Biochemist: How does a binder cover exposed aromatic rings while satisfying the charged and polar groups around them? That is the problem at this site on Primase C-terminal 2 domain-containing protein.

The target sequence is: MSVPKSFEEFNASLSQQSAPSSWPEALRAMWFDANGDWESSHDIAQDLHNTNGSWIHAYLHRKEGDKFNAGYWYRMAGKKFPVIDLEEEQQQLVEYFLTQ

The starting minibinder, 76 residues long, is: MNFEFDFSIFDLSMLQYMKDEYKRGMAILANGGSSEEERRIAREELQLFKDFLRRYFGIETDEELEEFIDFIAQFL

The two are predicted to dock like this:
């Protein structure tokens, strides 16, 4: 499947067996997370070594309830700790990576 | 104190963040001029730090946690 053009197409792609290797790595991380594979998402985010990876990393730790660790990674991403809920942040992350 | 805790799972920037956050929270609580709102927030943030330490270092008792915090606050 080609790279999704929208959050709706991203969600439709979740029925696939995996995120294609042709997709940007940050988007692949979000795909694994959205498919319930926190570990694969975390591994990808950890290996990115940039602010995109830091933001995903922060979101993943927030999602698991590790707010202190999440706070560190939001700081590394240059962001304040979010006031929006996790579902809204997920959409923001995906939409951001669709435009990068 | 159990000095067998493994810090190697964290890089230096994370260790510095841990020290900075602990120090900031404790300074707010020690400052007689801090507001009740500032104190409440500081206690919440310090509790998050304590929960993080328990989770990552397997600290189970309050005594072990206090000893670990004293260690990182004074010496490494």
């Amino acid at each position: 499947m080609s790279v999704p053009k929208s959050f709706e197409e991203f969600n439709a792609s979740l029925s696939q067996q995996s995120a294609p290797s042709s997709w940007p790595e940050a988007l692949r991380a979000m795909w694994f997370d959205a498919n319930g594979d926190w570990e694969s998402s975390h591994d990808i985010a950890q290996d990115l070594h940039n602010t995109n990876g830091s933001w995903i990393h922060a979101y993943l730790h927030r999602k698991e309830g590790d707010k202190f660790n999440a706070g560190y990674w939001y700081r590394m991403a240059g962001k304040k700790f979010p006031v929006i809920d996790l579902e809204e942040e997920q959409q923001q992350l995906v939409e951001y990576f669709l435009t990068q | 104190m159990n000095f067998e805790f493994d810090f190697s799972i964290f890089d230096l920037s994370m260790l510095q963040y841990m020290k900075d956050e602990y120090k900031r929270g404790m300074a707010i609580l020690a400052n007689g001029g801090s507001s009740e709102e500032e104190r409440r927030i500081a206690r919440e943030e310090l509790q998050l730090f304590k929960d993080f330490l328990r989770r990552y270092f397997g600290i189970e008792t309050d005594e072990e946690l206090e000893e670990f915090i004293d260690f990182i606050a004074q010496f490494l």

Structural biologist: All the structures and shifts in binding here come from computation, not measurement. Each trial is compared with the reference, the best design so far.

Biochemist: In the binder's first helix, Met14 rests against target Tyr72. What does Met14Asn do?

Structural biologist: The modelled interaction gets much weaker, and no reliable pose emerges. A short, polar amide probably cannot cover the ring as methionine's flexible, hydrophobic chain does.

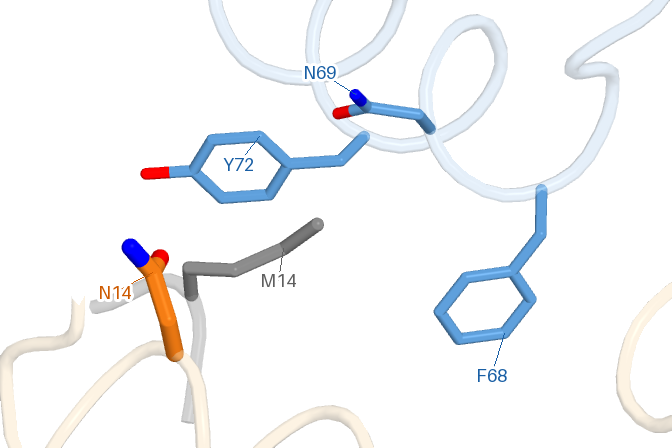
Met14Asn with target Phe68, Asn69 and Tyr72, showing the old side chain in gray, the new in orange and target residues in blue. Throughout, dashed lines are the polar contacts of just the one model drawn; only those that persist from model to model count as bonds in the text.

Biochemist: On the same helix, Tyr17 touches target Phe68, Gly71, Tyr72 and Arg75. What about Tyr17Trp?

Structural biologist: Predicted binding weakens sharply, leaving the binder's placement uncertain. The space over target Gly71 may accommodate one ring but not the larger indole.

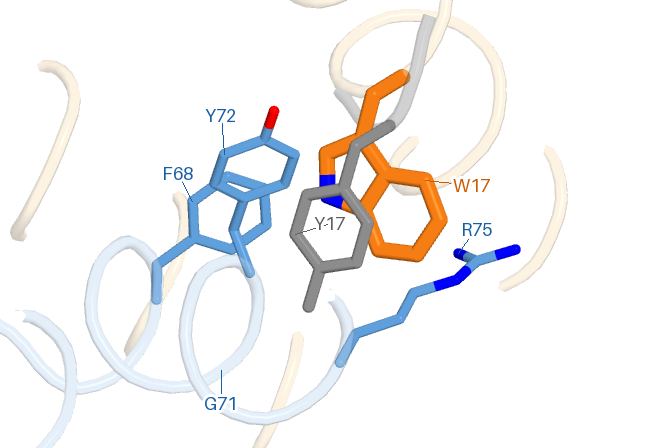
Tyr17Trp with target Phe68, Gly71, Tyr72 and Arg75.

Biochemist: Further along, binder Glu21 lies against target Phe68. How does Glu21Ile fare?

Structural biologist: The modelled interaction is about the same, so the reference stays. Isoleucine still meets Phe68, suggesting that side-chain carbons matter more here than charge. Binder Met14 also gains contact with that ring, while binder Phe52 and Tyr56 lose their links to target Asn69, and binder Arg55 loses its salt bridge to target Glu64.

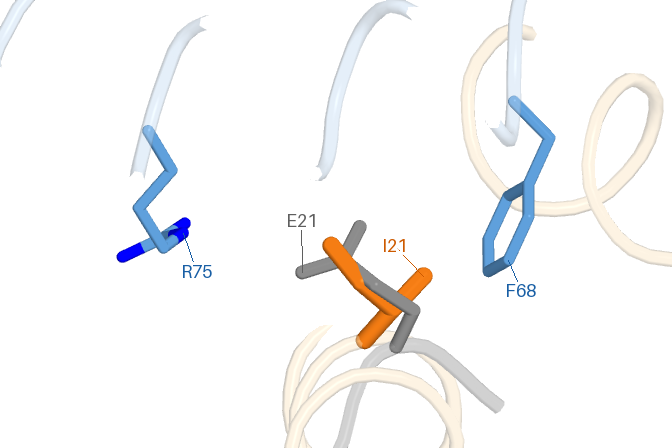
Glu21Ile with target Phe68 and Arg75.

Biochemist: In the binder's second helix, Leu48 contacts target Lys67. What happens with Leu48Tyr?

Structural biologist: The modelled interaction gets stronger, and this becomes the reference. Tyrosine keeps the Lys67 contact and reaches target Phe68 too. That reach may help, or a side chain with a polar tip may simply suit the lysine's surroundings better.

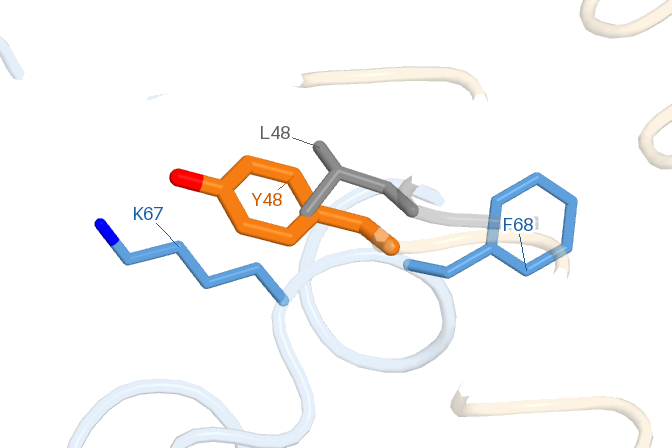
Leu48Tyr with target Lys67 and Phe68.

Biochemist: Binder Tyr17 now adds a hydrogen bond to the backbone of target Tyr72 to its earlier packing. And Tyr17Arg?

Structural biologist: Binding is predicted to be far weaker, with no dependable pose. Arginine gives up the phenol ring and would bring positive charge near target Arg75. Alongside the tryptophan result, this suggests a need for tyrosine's particular shape.

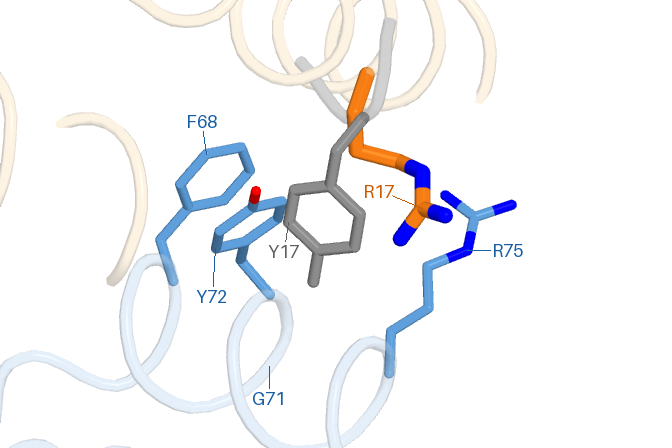
Tyr17Arg with target Phe68, Gly71, Tyr72 and Arg75.

Biochemist: Arg55, on the binder's second helix, forms salt bridges with target Glu64 and Asp66. What follows from Arg55Phe?

Structural biologist: A much weaker modelled interaction, without a settled arrangement of the chains. Phenylalanine cannot pair with either carboxylate, which probably explains the loss.

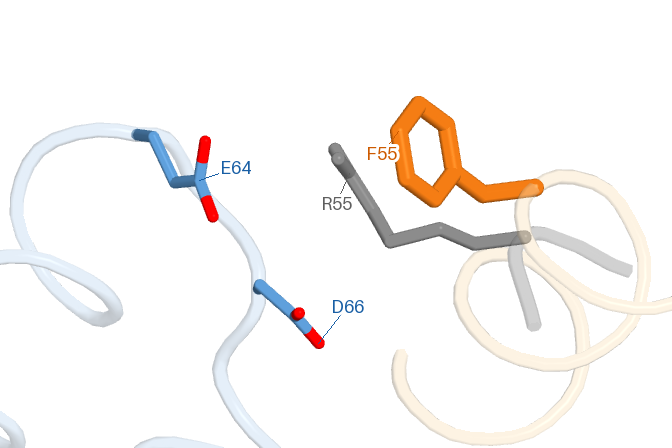
Arg55Phe with target Glu64 and Asp66.

Biochemist: And Arg55His, facing those same target acids?

Structural biologist: Predicted binding again falls steeply, and the pose is uncertain. Histidine is shorter and mostly uncharged at neutral pH, so it likely lacks both the reach and the charge of arginine.

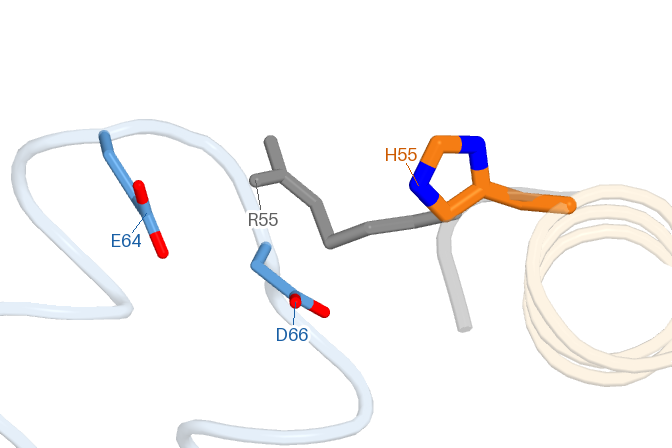
Arg55His with target Glu64 and Asp66.

Biochemist: Binder Glu21 still leans on target Phe68. What does Glu21Ala give?

Structural biologist: The computed interaction gets far weaker, with no trustworthy pose. Since isoleucine is tolerated, the position seems to need enough bulk to meet the ring, more than a methyl group supplies.

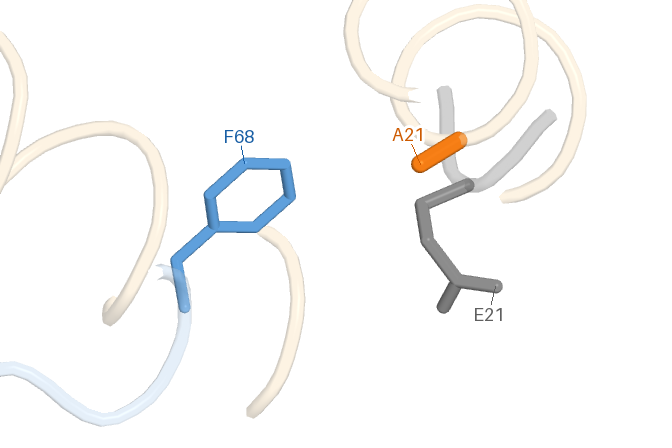
Glu21Ala with target Phe68.

Biochemist: Tyr56, in the binder's second helix, hydrogen-bonds to target Asp66 and Asn69. How about Tyr56Arg?

Structural biologist: That greatly weakens the modelled interaction, and the binder cannot be placed reliably. Arginine can donate hydrogen bonds, but its flexible chain may not position them as tyrosine's rigid ring does.

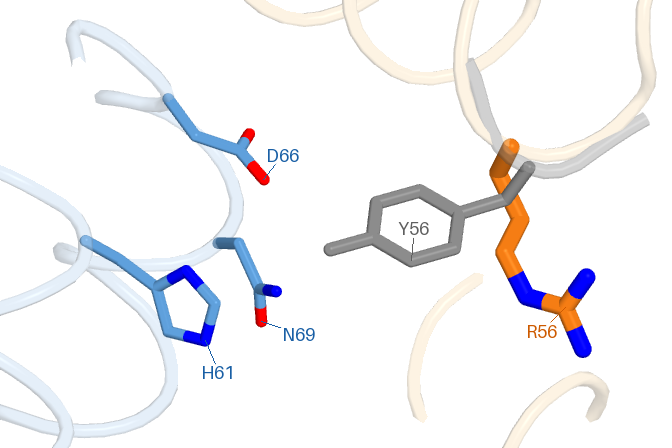
Tyr56Arg with target His61, Asp66 and Asn69.

Biochemist: Back on the first helix, binder Ser13 hydrogen-bonds to target Tyr72. What does Ser13Asp change?

Structural biologist: Predicted binding holds roughly level, and the edit is not kept. Aspartate touches Tyr72 without the hydrogen bond, so that bond may contribute little, or the new packing may compensate.

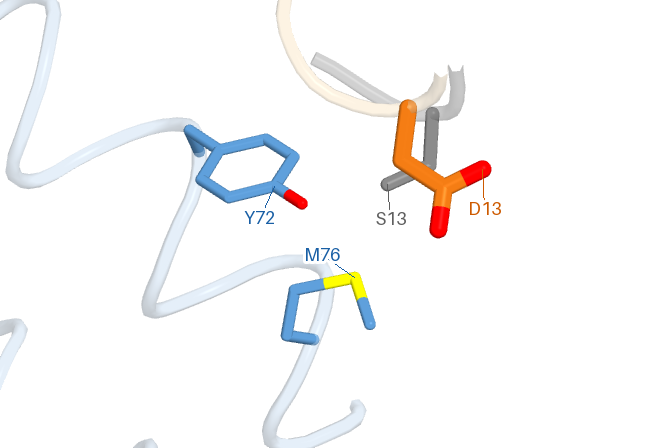
Ser13Asp with target Tyr72 and Met76.

Biochemist: Binder Ser8 sits in a loop and makes no consistent contact with the target. What about Ser8Lys?

Structural biologist: The modelled interaction strengthens, so Lys8 joins Tyr48 in the reference. Lysine has no lasting target contact either, so contacts do not explain the gain. An effect on the loop or on the acidic binder's overall charge is conceivable.

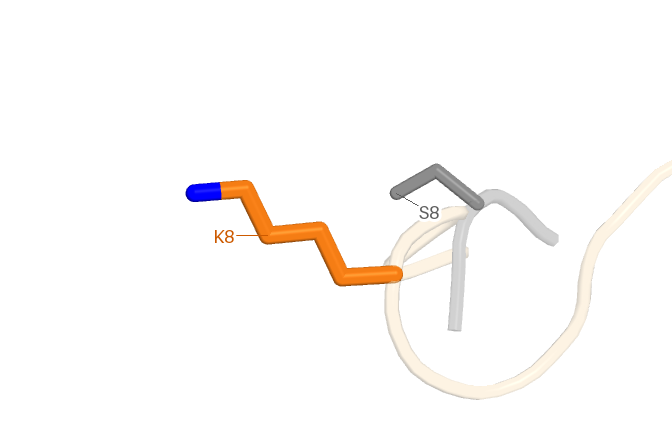
Ser8Lys, with no target residue near enough to be drawn.

Biochemist: In this reference, binder Tyr56 rests on target Asp66 while hydrogen-bonding to it and Asn69. How does Tyr56Lys compare?

Structural biologist: Its predicted interaction is much weaker. Lysine finds no stable partner, and binder Arg55 loses its bridge to target Glu64. Binder Tyr17 gains a hydrogen bond to the backbone of target Phe68, and binder Asp20 pairs with target Arg75, but these apparently cannot compensate.

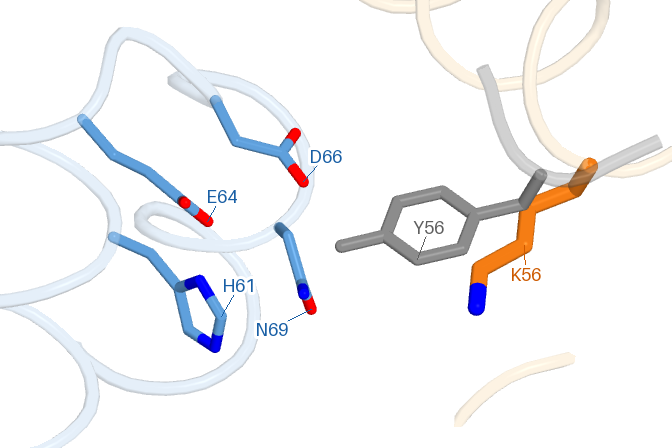
Tyr56Lys with target His61, Glu64, Asp66 and Asn69.

Biochemist: One helical turn away, binder Phe52 sits against target Phe68 and Asn69. What comes of Phe52Ile?

Structural biologist: Modelled binding drops a long way, and no clear pose remains. Isoleucine is hydrophobic too, but its short, branched shape probably cannot replace a broad aromatic face.

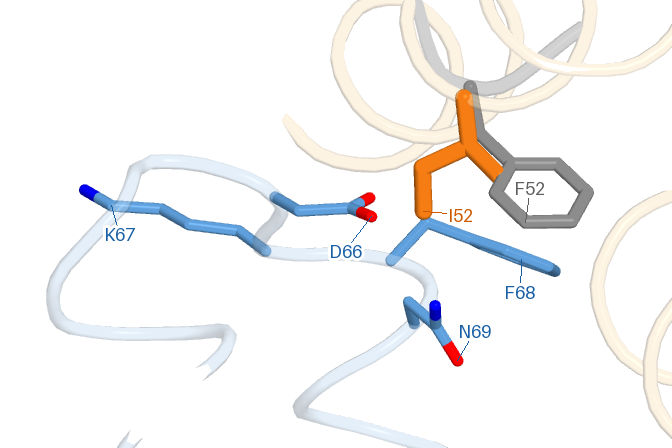
Phe52Ile with target Asp66, Lys67, Phe68 and Asn69.

Biochemist: With Lys8 now in the binder, what happens when Tyr56Arg replaces the tyrosine bonded to target Asp66 and Asn69?

Structural biologist: The modelled interaction is far weaker here too. Arginine only grazes Asn69, although binder Tyr17 gains a hydrogen bond to the backbone of target Phe68. A nearby acid seems insufficient to make a positive charge useful.

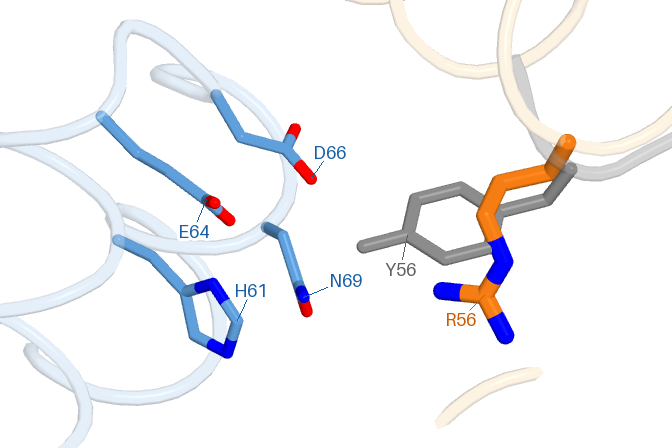
Tyr56Arg with target His61, Glu64, Asp66 and Asn69.

Biochemist: And Tyr56Gln, offering those same target partners a neutral amide?

Structural biologist: Predicted binding weakens greatly. Glutamine makes no persistent contact, and the gains and loss elsewhere match those with lysine. All three replacements point to a need for tyrosine's ring-mounted hydroxyl.

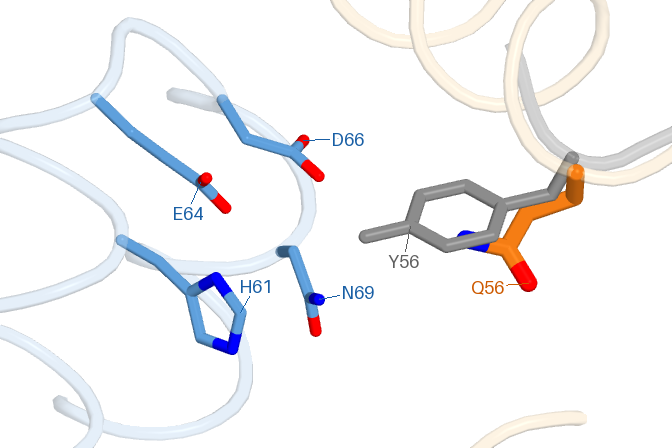
Tyr56Gln with target His61, Glu64, Asp66 and Asn69.

Biochemist: Phe49, on the binder's second helix, meets target Phe68. What does Phe49Ile do?

Structural biologist: It leaves the computed interaction much weaker and the pose unresolved. Ring-to-ring packing may be lost, though the phenylalanine could also support the binder's own fold.

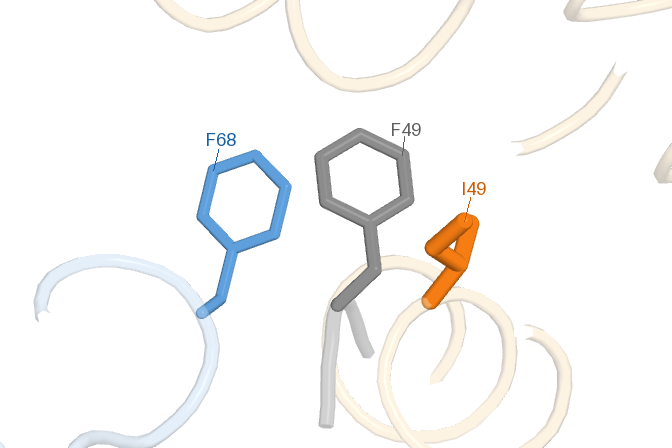
Phe49Ile with target Phe68.

Biochemist: Next door, binder Tyr48 touches target Lys67 and Phe68. How does Tyr48Asp fare?

Structural biologist: The modelled interaction gets stronger, making this the reference. Aspartate touches only Lys67, so the Phe68 contact appears dispensable here. Attraction to the lysine may help, although no salt bridge is predicted. Both improvements at this position fit a preference for a polar group.

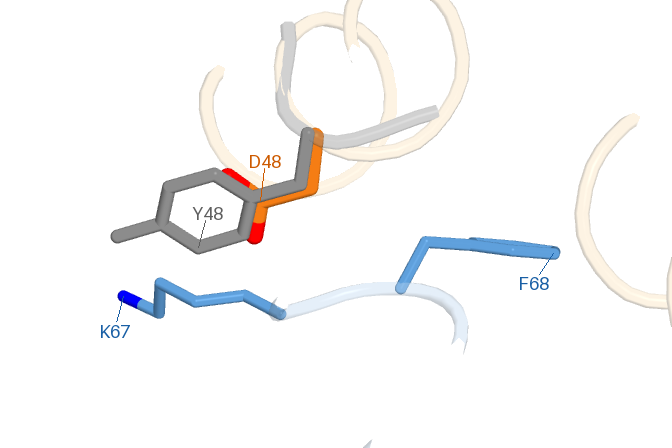
Tyr48Asp with target Lys67 and Phe68.

Biochemist: Binder Arg55 now forms a salt bridge with target Glu64 and lies against Asp66. What about Arg55Glu?

Structural biologist: Predicted binding becomes far weaker, with no convincing pose, so arginine stays. Glutamate would face two acids and probably be repelled.

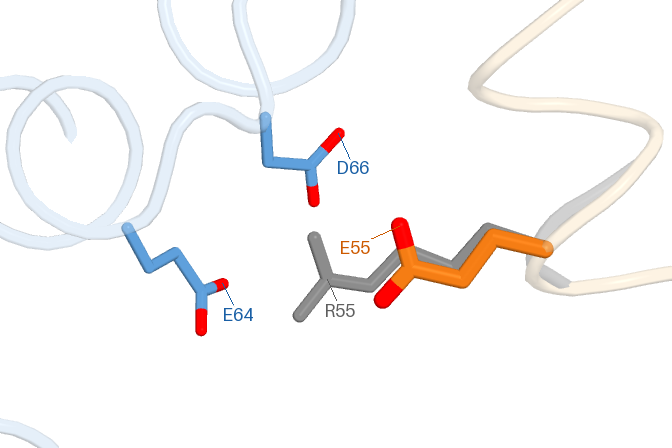
Arg55Glu with target Glu64 and Asp66.

Biochemist: Which design ranks highest overall?

Structural biologist: The one carrying Ser8Lys + Leu48Asp relative to the start. Its modelled interaction is far stronger than the starting design's, and its interface is predicted with confidence.

Its sequence is: MNFEFDFKIFDLSMLQYMKDEYKRGMAILANGGSSEEERRIAREELQDFKDFLRRYFGIETDEELEEFIDFIAQFL

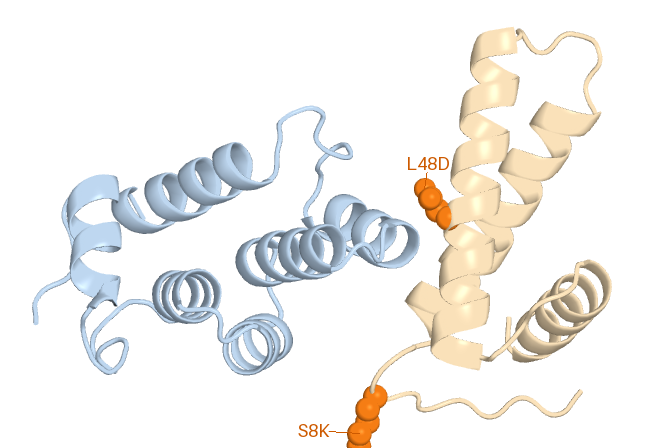
The whole final complex, with the target pale blue, the binder pale orange and the Ser8Lys + Leu48Asp side chains as orange spheres.

Biochemist: So what does this target want from a binder?

Structural biologist: The predictions favor close hydrophobic cover for target Phe68 and Tyr72, supplied by binder Met14, Tyr17, Phe49 and Phe52, along with the untested Met18. Binder position 21 seems to need some bulk, and in the final model its glutamate also pairs with target Arg75. At the polar edge, they favor binder Arg55 against target Glu64 and Asp66, and binder Tyr56 hydrogen-bonded to target Asp66 and Asn69.

Elsewhere on the binder, they prefer aspartate at 48, beside target Lys67, and lysine at 8, while 13 accepts serine or aspartate. They argue against a short polar residue at 14, tryptophan or arginine at 17, alanine at 21, isoleucine at 49 or 52, a neutral or acidic residue at 55, and a flexible polar chain in place of tyrosine at 56.